# Refining a minibinder against an Azospirillum protein

The target is an enhanced intracellular survival protein domain-containing protein from Azospirillum thermophilum.

Target sequence: MLRIVDVRRALAVRGYPRDLSGRLVIAVTDPLLAHNTGRFAVEVTNGCAGIGKVGDEEPAGLTLGIASLASLYSGHTGVLRLQQTGLLHGEPASITLAARLFHNGYPWMTDRF

Its site combines helical residues (L80, R81, Q83, Q84, P92, I95, T96, A99 and R100) with loop residues (D19, G78, G90, H103, G105, Y106, P107 and T110).

The binder is a helical miniprotein of 73 residues.

Starting sequence: SNEEEREFDELLEKYTVVLVKSGKLSKEELREKYKEFEKLFNEFKKKFPGDSKRVRSYIEDLDEIEELFKELL

Predicted starting complex, target first:
């Protein structure tokens, strides 16, 4: 089982689809590691992500716990399955963007080839 | 190519919205959306036969959508 020890760094080093641009704010709860709890803005351009921690002034598009984020990050469980089982909540547009960002083919690298 | 990615994105977006809102749809409406999805997914698989890692990942994500439809019906 994957354990994310630093959400910002994990999201930043991951690869994303090259032809996708978007901004997704993810509210993460980690009851063990306080620095992982918060709102993380994921700004994707050309396969790379800039990650910043943001405050309450910006609404979160997705909300999930750290274990669910680890499943999504690794490609173990899809966004729609997490949403169906109540482990992820979000607006339809945010869920759709997350499905594109975290689909099974891109867990680790920006443009591996 | 951009063509398979664009068509994947269109399918993903449309049917993600359907599944997210599925609790507000009748079983008949879900069956109609499922039949529509299945036709388009089969056409996608024929057009892009899945010989690259990227196309295989698209098919895997669309397979998940198909499985979620089947579970609701």
């Amino acid at each position: 089982m994957l354990r994310i020890v630093d959400v910002r760094r994990a999201l930043a080093v991951r690869g994303y689809p090259r032809d996708l641009s978007g901004r997704l704010v993810i509210a993460v709860t980690d009851p063990l590691l306080a620095h992982n709890t918060g709102r993380f803005a994921v700004e994707v351009t050309n396969g790379c992500a800039g990650i910043g921690k943001v405050g309450d002034e910006e609404p979160a598009g997705l909300t999930l716990g750290i274990a669910s984020l680890a499943s999504l990050y690794s490609g173990h469980t899809g966004v729609l399955r997490l949403q169906q089982t109540g482990l992820l909540h979000g607006e339809p547009a945010s869920i759709t963007l997350a499905a594109r960002l975290f689909h099974n083919g891109y867990p680790w690298m920006t443009d591996r080839f | 190519s951009n063509e398979e990615e664009r068509e994947f994105d269109e399918l993903l977006e449309k049917y993600t919205v359907v599944l997210v809102k599925s609790g507000k749809l009748s079983k008949e409406e879900l069956r109609e959306k499922y039949k529509e999805f299945e036709k388009l997914f089969n056409e996608f698989k024929k057009k892009f036969p899945g010989d690259s890692k990227r196309v295989r990942s698209y098919i895997e994500d669309l397979d998940e959508i198909e499985e979620l439809f089947k579970e609701l019906l």

All structures here are computed rather than measured, so every effect on binding is a prediction. Each step mutates the working design, the best binder so far, and is compared with it. Residues belong to the binder unless identified as the target's.

## Step 1: V17R/E64F

V17 in helix 1 becomes arginine, and E64 in helix 3 becomes phenylalanine. The starting design cannot be placed reliably on the target, so neither has known contacts. Predicted affinity is lower. The variant's placement is also uncertain, leaving the loss unexplained.

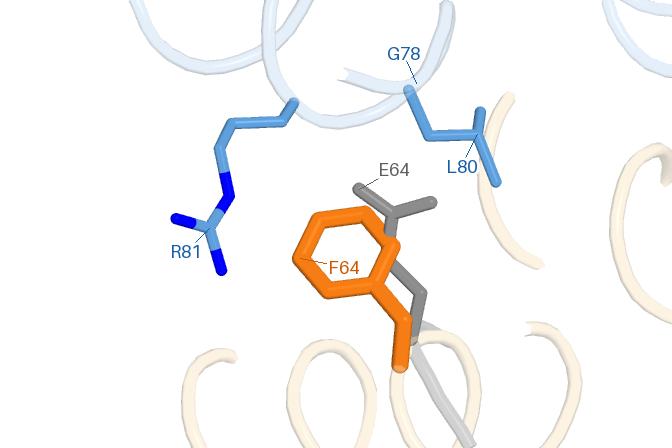
Binder mutation E64F is shown with target G78, L80 and R81, with the old side chain gray, the new one orange and target residues blue. The close-ups each come from a single predicted structure, whose polar contacts are dashed; the text follows the consensus of the predictions, so the two can differ.

## Step 2: R54Q/L68A

In helix 3, R54 loses its charge and L68 most of its hydrophobic side chain; their partners are unknown. The pair is computed to be unfavorable. No dependable binding geometry emerges to show why.

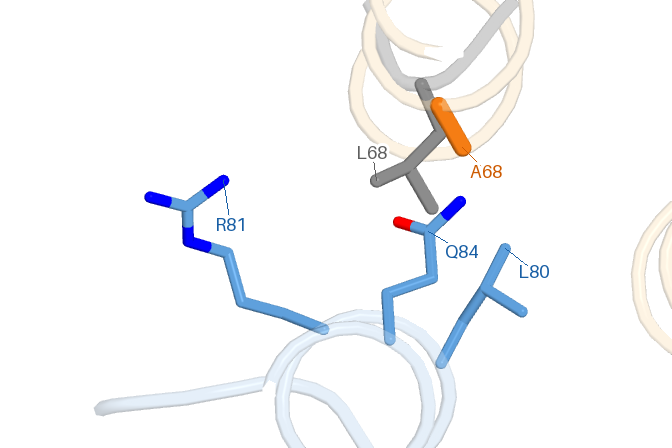
Binder mutation L68A is drawn with target L80, R81 and Q84.

## Step 3: E60K/E71P

Two helix 3 glutamates without assigned contacts become lysine and proline. Predicted affinity is essentially unchanged, and the starting design stays. Placement remains uncertain. Proline usually disrupts a helix, but may cost little so near the chain's end.

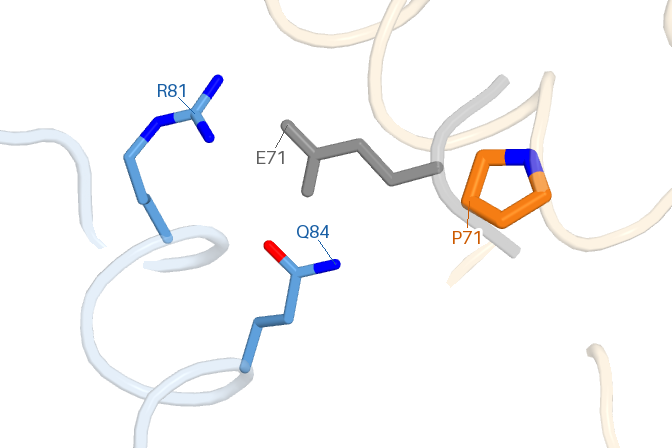
Binder mutation E71P appears with target R81 and Q84.

## Step 4: N2Q/D61A

Loop residue N2 is lengthened, and D61 in helix 3 loses its carboxylate. Neither has an established partner. The computed effect is neutral, and the pair is not kept. The binder still has no clear position on the target.

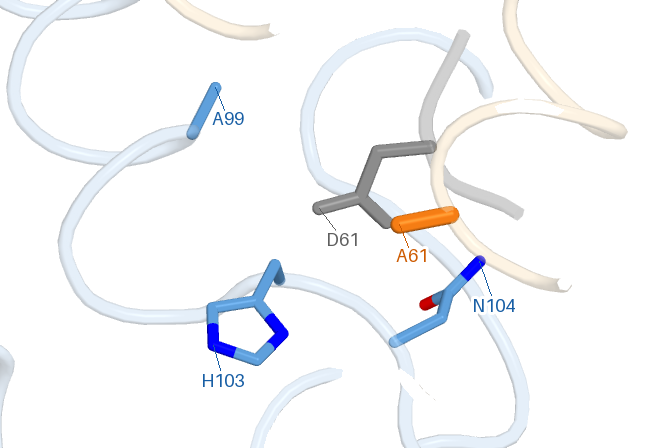
Binder mutation D61A is shown with target A99, H103 and N104.

## Step 5: V17A/E60D

V17 in helix 1 and E60 in helix 3, both without known contacts, are shortened. Predicted affinity is higher, and this becomes the working design.

The binder now takes a defined position, with A17 grazing target T96 and D60 grazing target N104. Such light contacts hardly explain the gain. Smaller side chains may let the helices settle against the target, though neither mutation is tested alone.

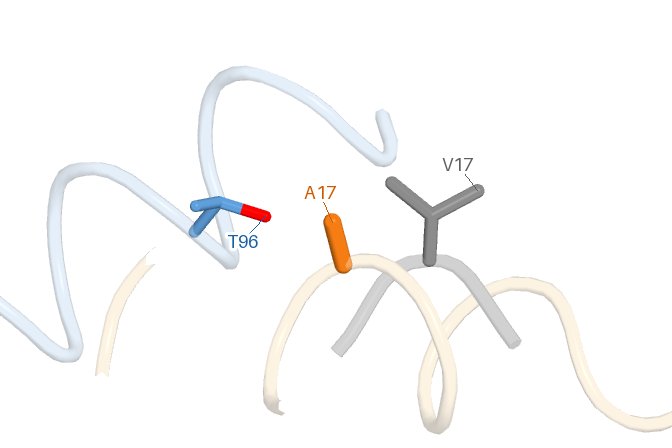
Binder mutation V17A is drawn with target T96.

## Step 6: T16W/R54W

Tryptophan replaces both T16, which rests against target L80, T96 and A99 from helix 1, and R54, which has no lasting target contact. The result is computed to be strongly unfavorable. The defined placement disappears, perhaps because an indole ring cannot fit the space threonine occupies.

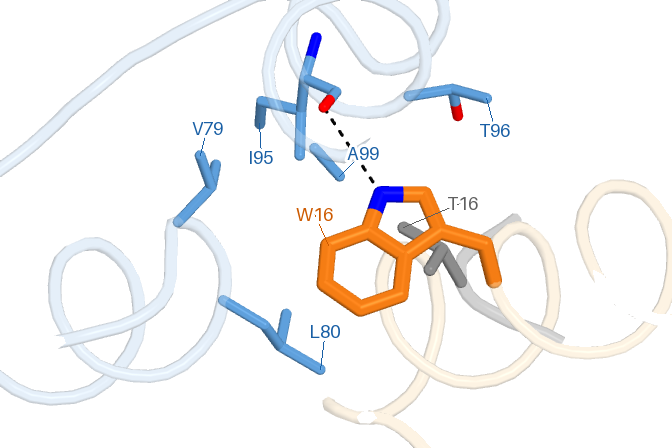
Binder mutation T16W appears with target V79, L80, I95, T96 and A99.

## Step 7: D9E/E64K

D9 in helix 1, salt-bridged to target R100, gains a methylene group. E64, which brushes target G78 and R81, reverses its charge. Predicted affinity is much lower, and the complex becomes uncertain. Lysine may repel target R81, or the longer acid may misalign the bridge.

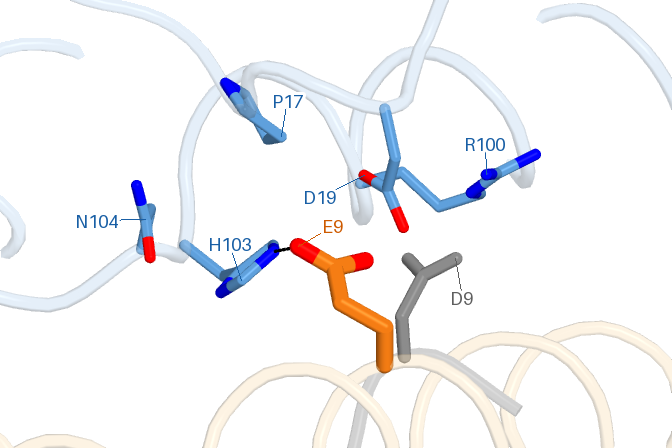
Binder mutation D9E is shown with target P17, D19, R100, H103 and N104.

## Step 8: F8S/E13W

In helix 1, F8 lies against target H103, while E13 leans on target R100 and forms a salt bridge with it. Changing them to serine and tryptophan is computed to be very unfavorable. No reliable arrangement remains, plausibly because an aromatic contact and a charge pair are removed together.

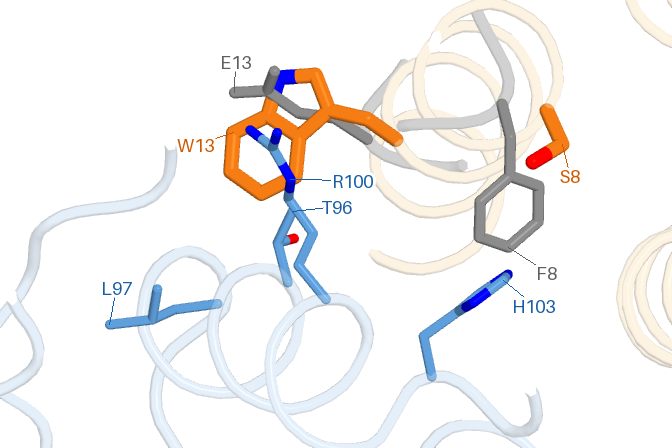
Binder mutations E13W and F8S are drawn with target T96, L97, R100 and H103.

## Step 9: L12V/E67Y

L12 in helix 1, pressed against target R100 and H103, becomes valine. E67 in helix 3, just reaching target R81, becomes tyrosine. Predicted affinity falls sharply, and the binder's position is unresolved. Valine is shorter and less suited to helices than leucine, which could weaken this patch, although tyrosine may contribute.

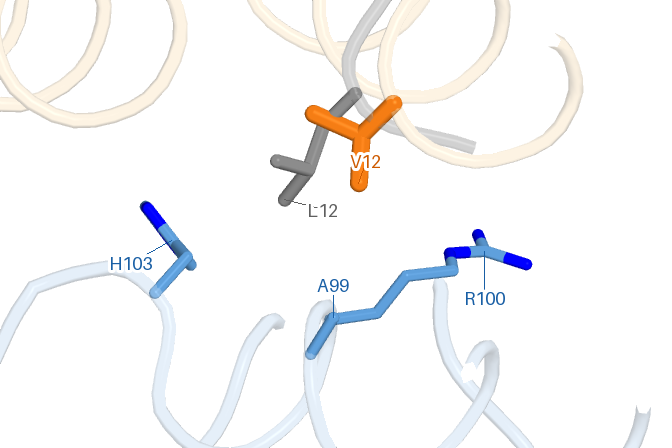
Binder mutation L12V appears with target A99, R100 and H103.

## Step 10: E64R/E71Y

Arginine replaces E64, lightly touching target G78 and R81. Tyrosine replaces E71, which forms a salt bridge with target R81 and a hydrogen bond with target Q84. The variant has far lower predicted affinity and no trustworthy placement. Removing two acids and adding a positive charge beside target R81 probably spoils the electrostatic match.

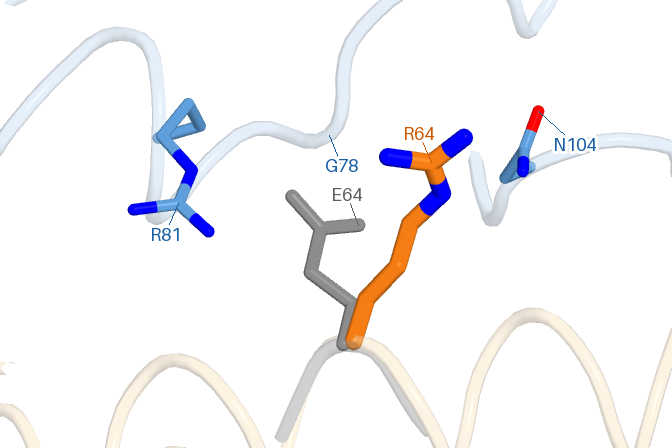
Binder mutation E64R is laid onto the earlier design's pose, with target G78, R81 and N104.

## Step 11: R54Y/E71N

R54, without a steady partner, becomes tyrosine, and E71, the partner of target R81 and Q84, becomes asparagine. This is computed to be highly unfavorable, and contacts can no longer be assigned. A short, neutral amide cannot preserve the salt bridge, but an effect of the ring at position 54 is also possible.

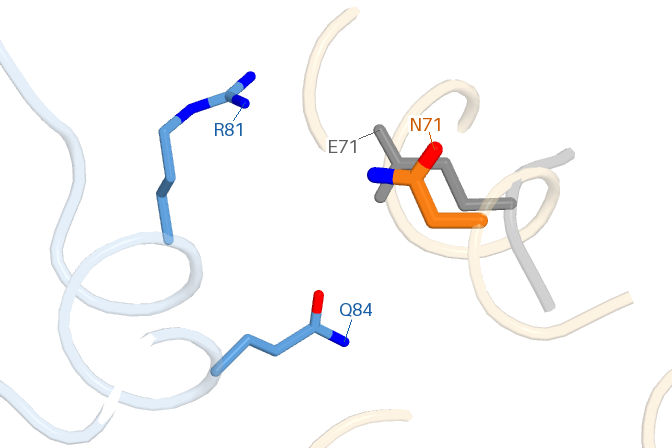
Binder mutation E71N is shown with target R81 and Q84.

## Step 12: L12K/E64K

Lysines replace L12, which contacts target R100 and H103, and E64, at the edge of target G78 and R81. Predicted affinity drops steeply, leaving no credible geometry. Each new positive charge would lie near a target arginine, so repulsion is a reasonable inference.

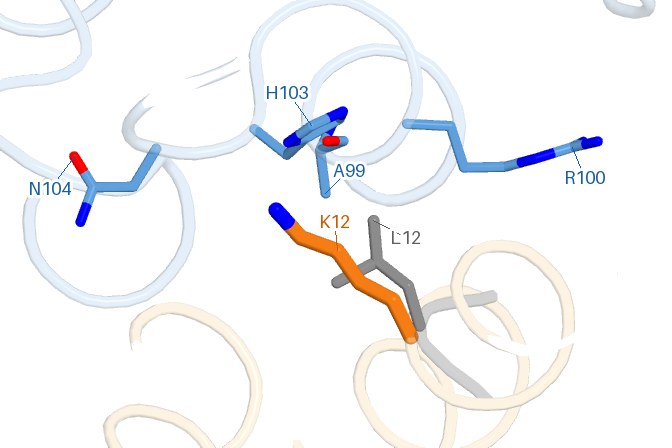
Binder mutation L12K is overlaid on the earlier design's pose, with target A99, R100, H103 and N104.

## Step 13: K53R/L68Y

In helix 3, K53 has no persistent target contact, whereas L68 sits against target L80 and R81. Their replacement by arginine and tyrosine is computed to be unfavorable. Placement becomes unreliable; the larger, more polar tyrosine may fit this surface less well than leucine.

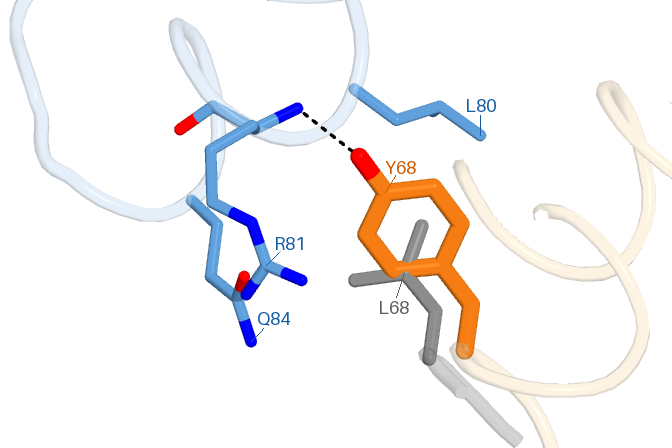
Binder mutation L68Y is drawn with target L80, R81 and Q84.

## Step 14: E13T/G23K

E13, salt-bridged to target R100, becomes threonine. G23, farther along helix 1 and without a regular partner, becomes lysine. Predicted affinity is higher, and both mutations join the working design.

T13 still rests on target R100, now with a hydrogen bond, so that salt bridge appears dispensable. K23 makes no steady target contact but may stabilize the helix better than glycine. Either could account for the gain.

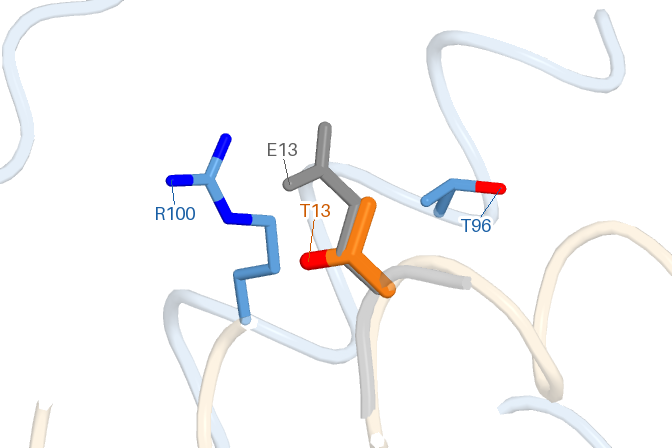
Binder mutation E13T appears with target T96 and R100.

## Step 15: T13E/S57M

T13, hydrogen-bonded to target R100, reverts to glutamate, while S57 in helix 3, touching target N104, becomes methionine. The combination is computed to be strongly unfavorable.

The binder shifts: M57 meets target H103, and E13 only skims target T96 without recovering its bridge. F8 and L12 lose target H103, and E5 approaches the like-charged target D19. L12 gains target T96, and T16 trades target A99 for I95, but these contacts apparently do not compensate.

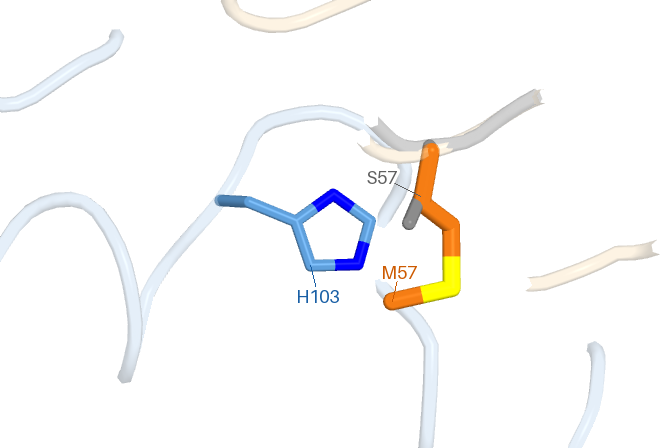
Binder mutation S57M is shown with target H103, with the old binder laid onto the new pose.

## Step 16: D9F/R54M

Phenylalanine replaces D9, the salt-bridge partner of target R100. Methionine replaces R54, which now brushes target G105 and Y106. Predicted affinity is lower.

F9 lies against target P17, R100 and H103, and M54 against target G105 and Y106. K53 gains a salt bridge to target D111, and S57 a hydrogen bond to target H103. The costs may outweigh these additions: the D9 bridge disappears, D61 loses its hydrogen bond to the target N104 backbone, L12 and T16 lose some packing, and E5 nears target D19.

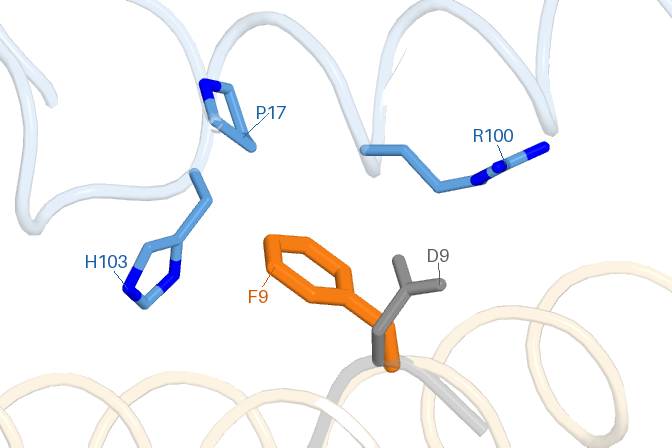
Binder mutation D9F is drawn with target P17, R100 and H103.

## Step 17: L12E/K21V

L12, against target R100 and H103, becomes glutamate; K21 in helix 1, against target P92, becomes valine. Predicted affinity is far lower, with no settled placement. Even a charge complementary to target R100 may be a poor substitute for leucine's nonpolar surface, though K21V could share responsibility.

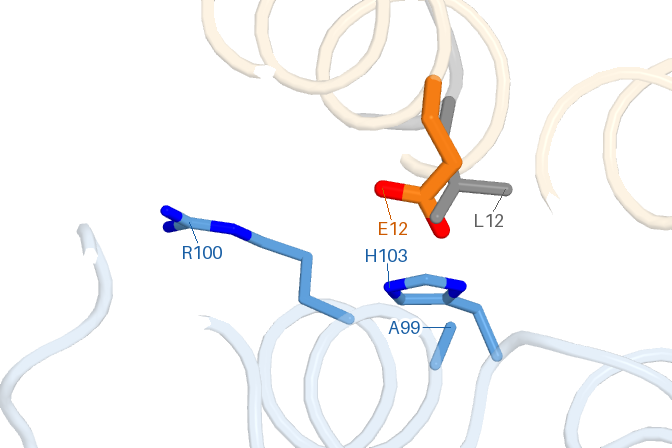
Binder mutation L12E appears with target A99, R100 and H103.

## Step 18: R54S/D61L

R54, in glancing contact with target G105 and Y106, becomes serine. D61, which hydrogen-bonds to target N104, including its backbone, becomes leucine. The pair is computed to be favorable and is carried forward.

L61 nestles against target A99 and H103, while S54 has no steady partner. The binder shifts, so F8 and L12 leave target H103 and gain target R100 and T96, respectively. T13 loses its hydrogen bond to target R100, which gains a salt bridge from E5. Hydrophobic burial of L61 is a plausible cause, consistent with the lack of gain from the smaller alanine in step 4, but its effect is not separated from R54S.

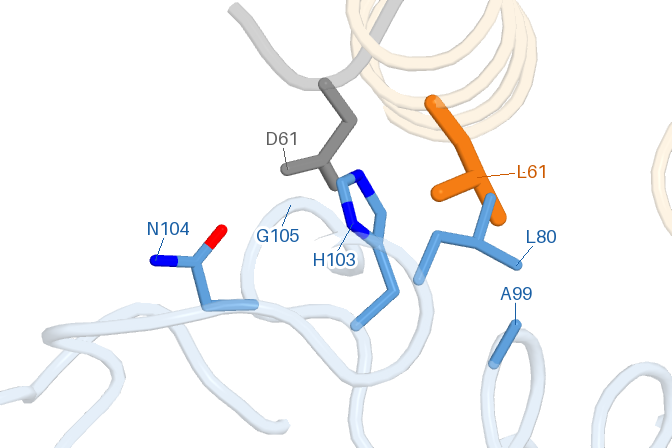
Binder mutation D61L is shown with target L80, A99, H103, N104 and G105.

## Step 19: T16I/S57M

T16, now against target L80, I95 and T96, becomes isoleucine. S57, joined to target H103 by a backbone hydrogen bond, becomes methionine. Predicted affinity stays about level, so the working design is retained.

I16 keeps those neighbors and adds target P92, while M57 contacts target R100 and H103. D9 and T13 gain contacts as L12, V20 and L68 lose some, and the changes may cancel. S57M therefore does not always bring the loss seen in step 15.

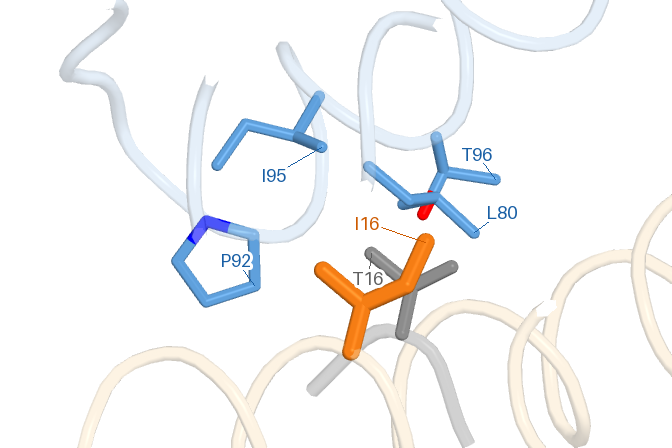
Binder mutation T16I is drawn with target L80, P92, I95 and T96.

## The design with E13T/V17A/G23K/R54S/E60D/D61L

The best design combines steps 5, 14 and 18. Its predicted affinity is much higher than that of the start, and its interface is modeled with confidence.

Final sequence: SNEEEREFDELLTKYTAVLVKSKKLSKEELREKYKEFEKLFNEFKKKFPGDSKSVRSYIDLLDEIEELFKELL

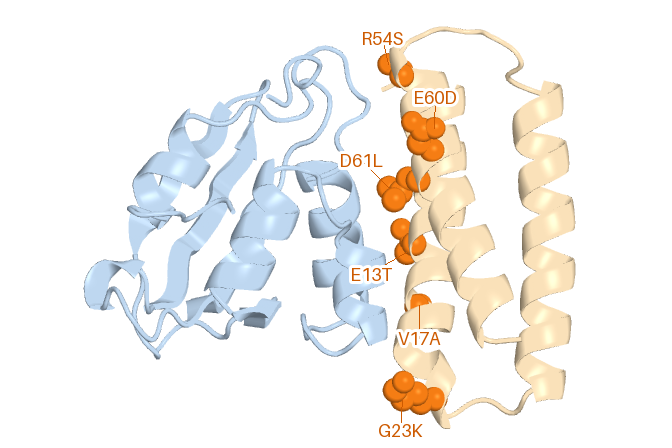
The final complex shows the target in pale blue and the binder in pale orange, with side chains that differ from the start as orange spheres.

## What this target wants from a binder

The predictions favor a largely nonpolar face built from helices 1 and 3. On helix 1, F8 and L12 cover target R100, T16 fits against target L80, I95 and T96, L19 meets target Q84, and V20 meets target Q83 and P92. On helix 3, L61 covers target A99 and H103, while I65 and L68 gather around target L80. Leucine appears well suited to positions 12, 61 and 68, and a modest branched side chain to position 16.

Around this face, the models favor acids paired with the target's arginines: E5 and D9 with target R100, and E71 with target R81, although E5 also lies near the like-charged target D19. S57 adds a backbone hydrogen bond with target H103, and K53 rests on target T110. Small side chains at positions 13, 17 and 54 accompany the gains.

Because the mutations come in pairs, individual preferences remain inferences. With that limit, the predictions argue against large aromatic residues at positions 16 and 68, shortening or charging L12, placing a positive charge at position 64, and giving up the salt bridges of D9 and E71.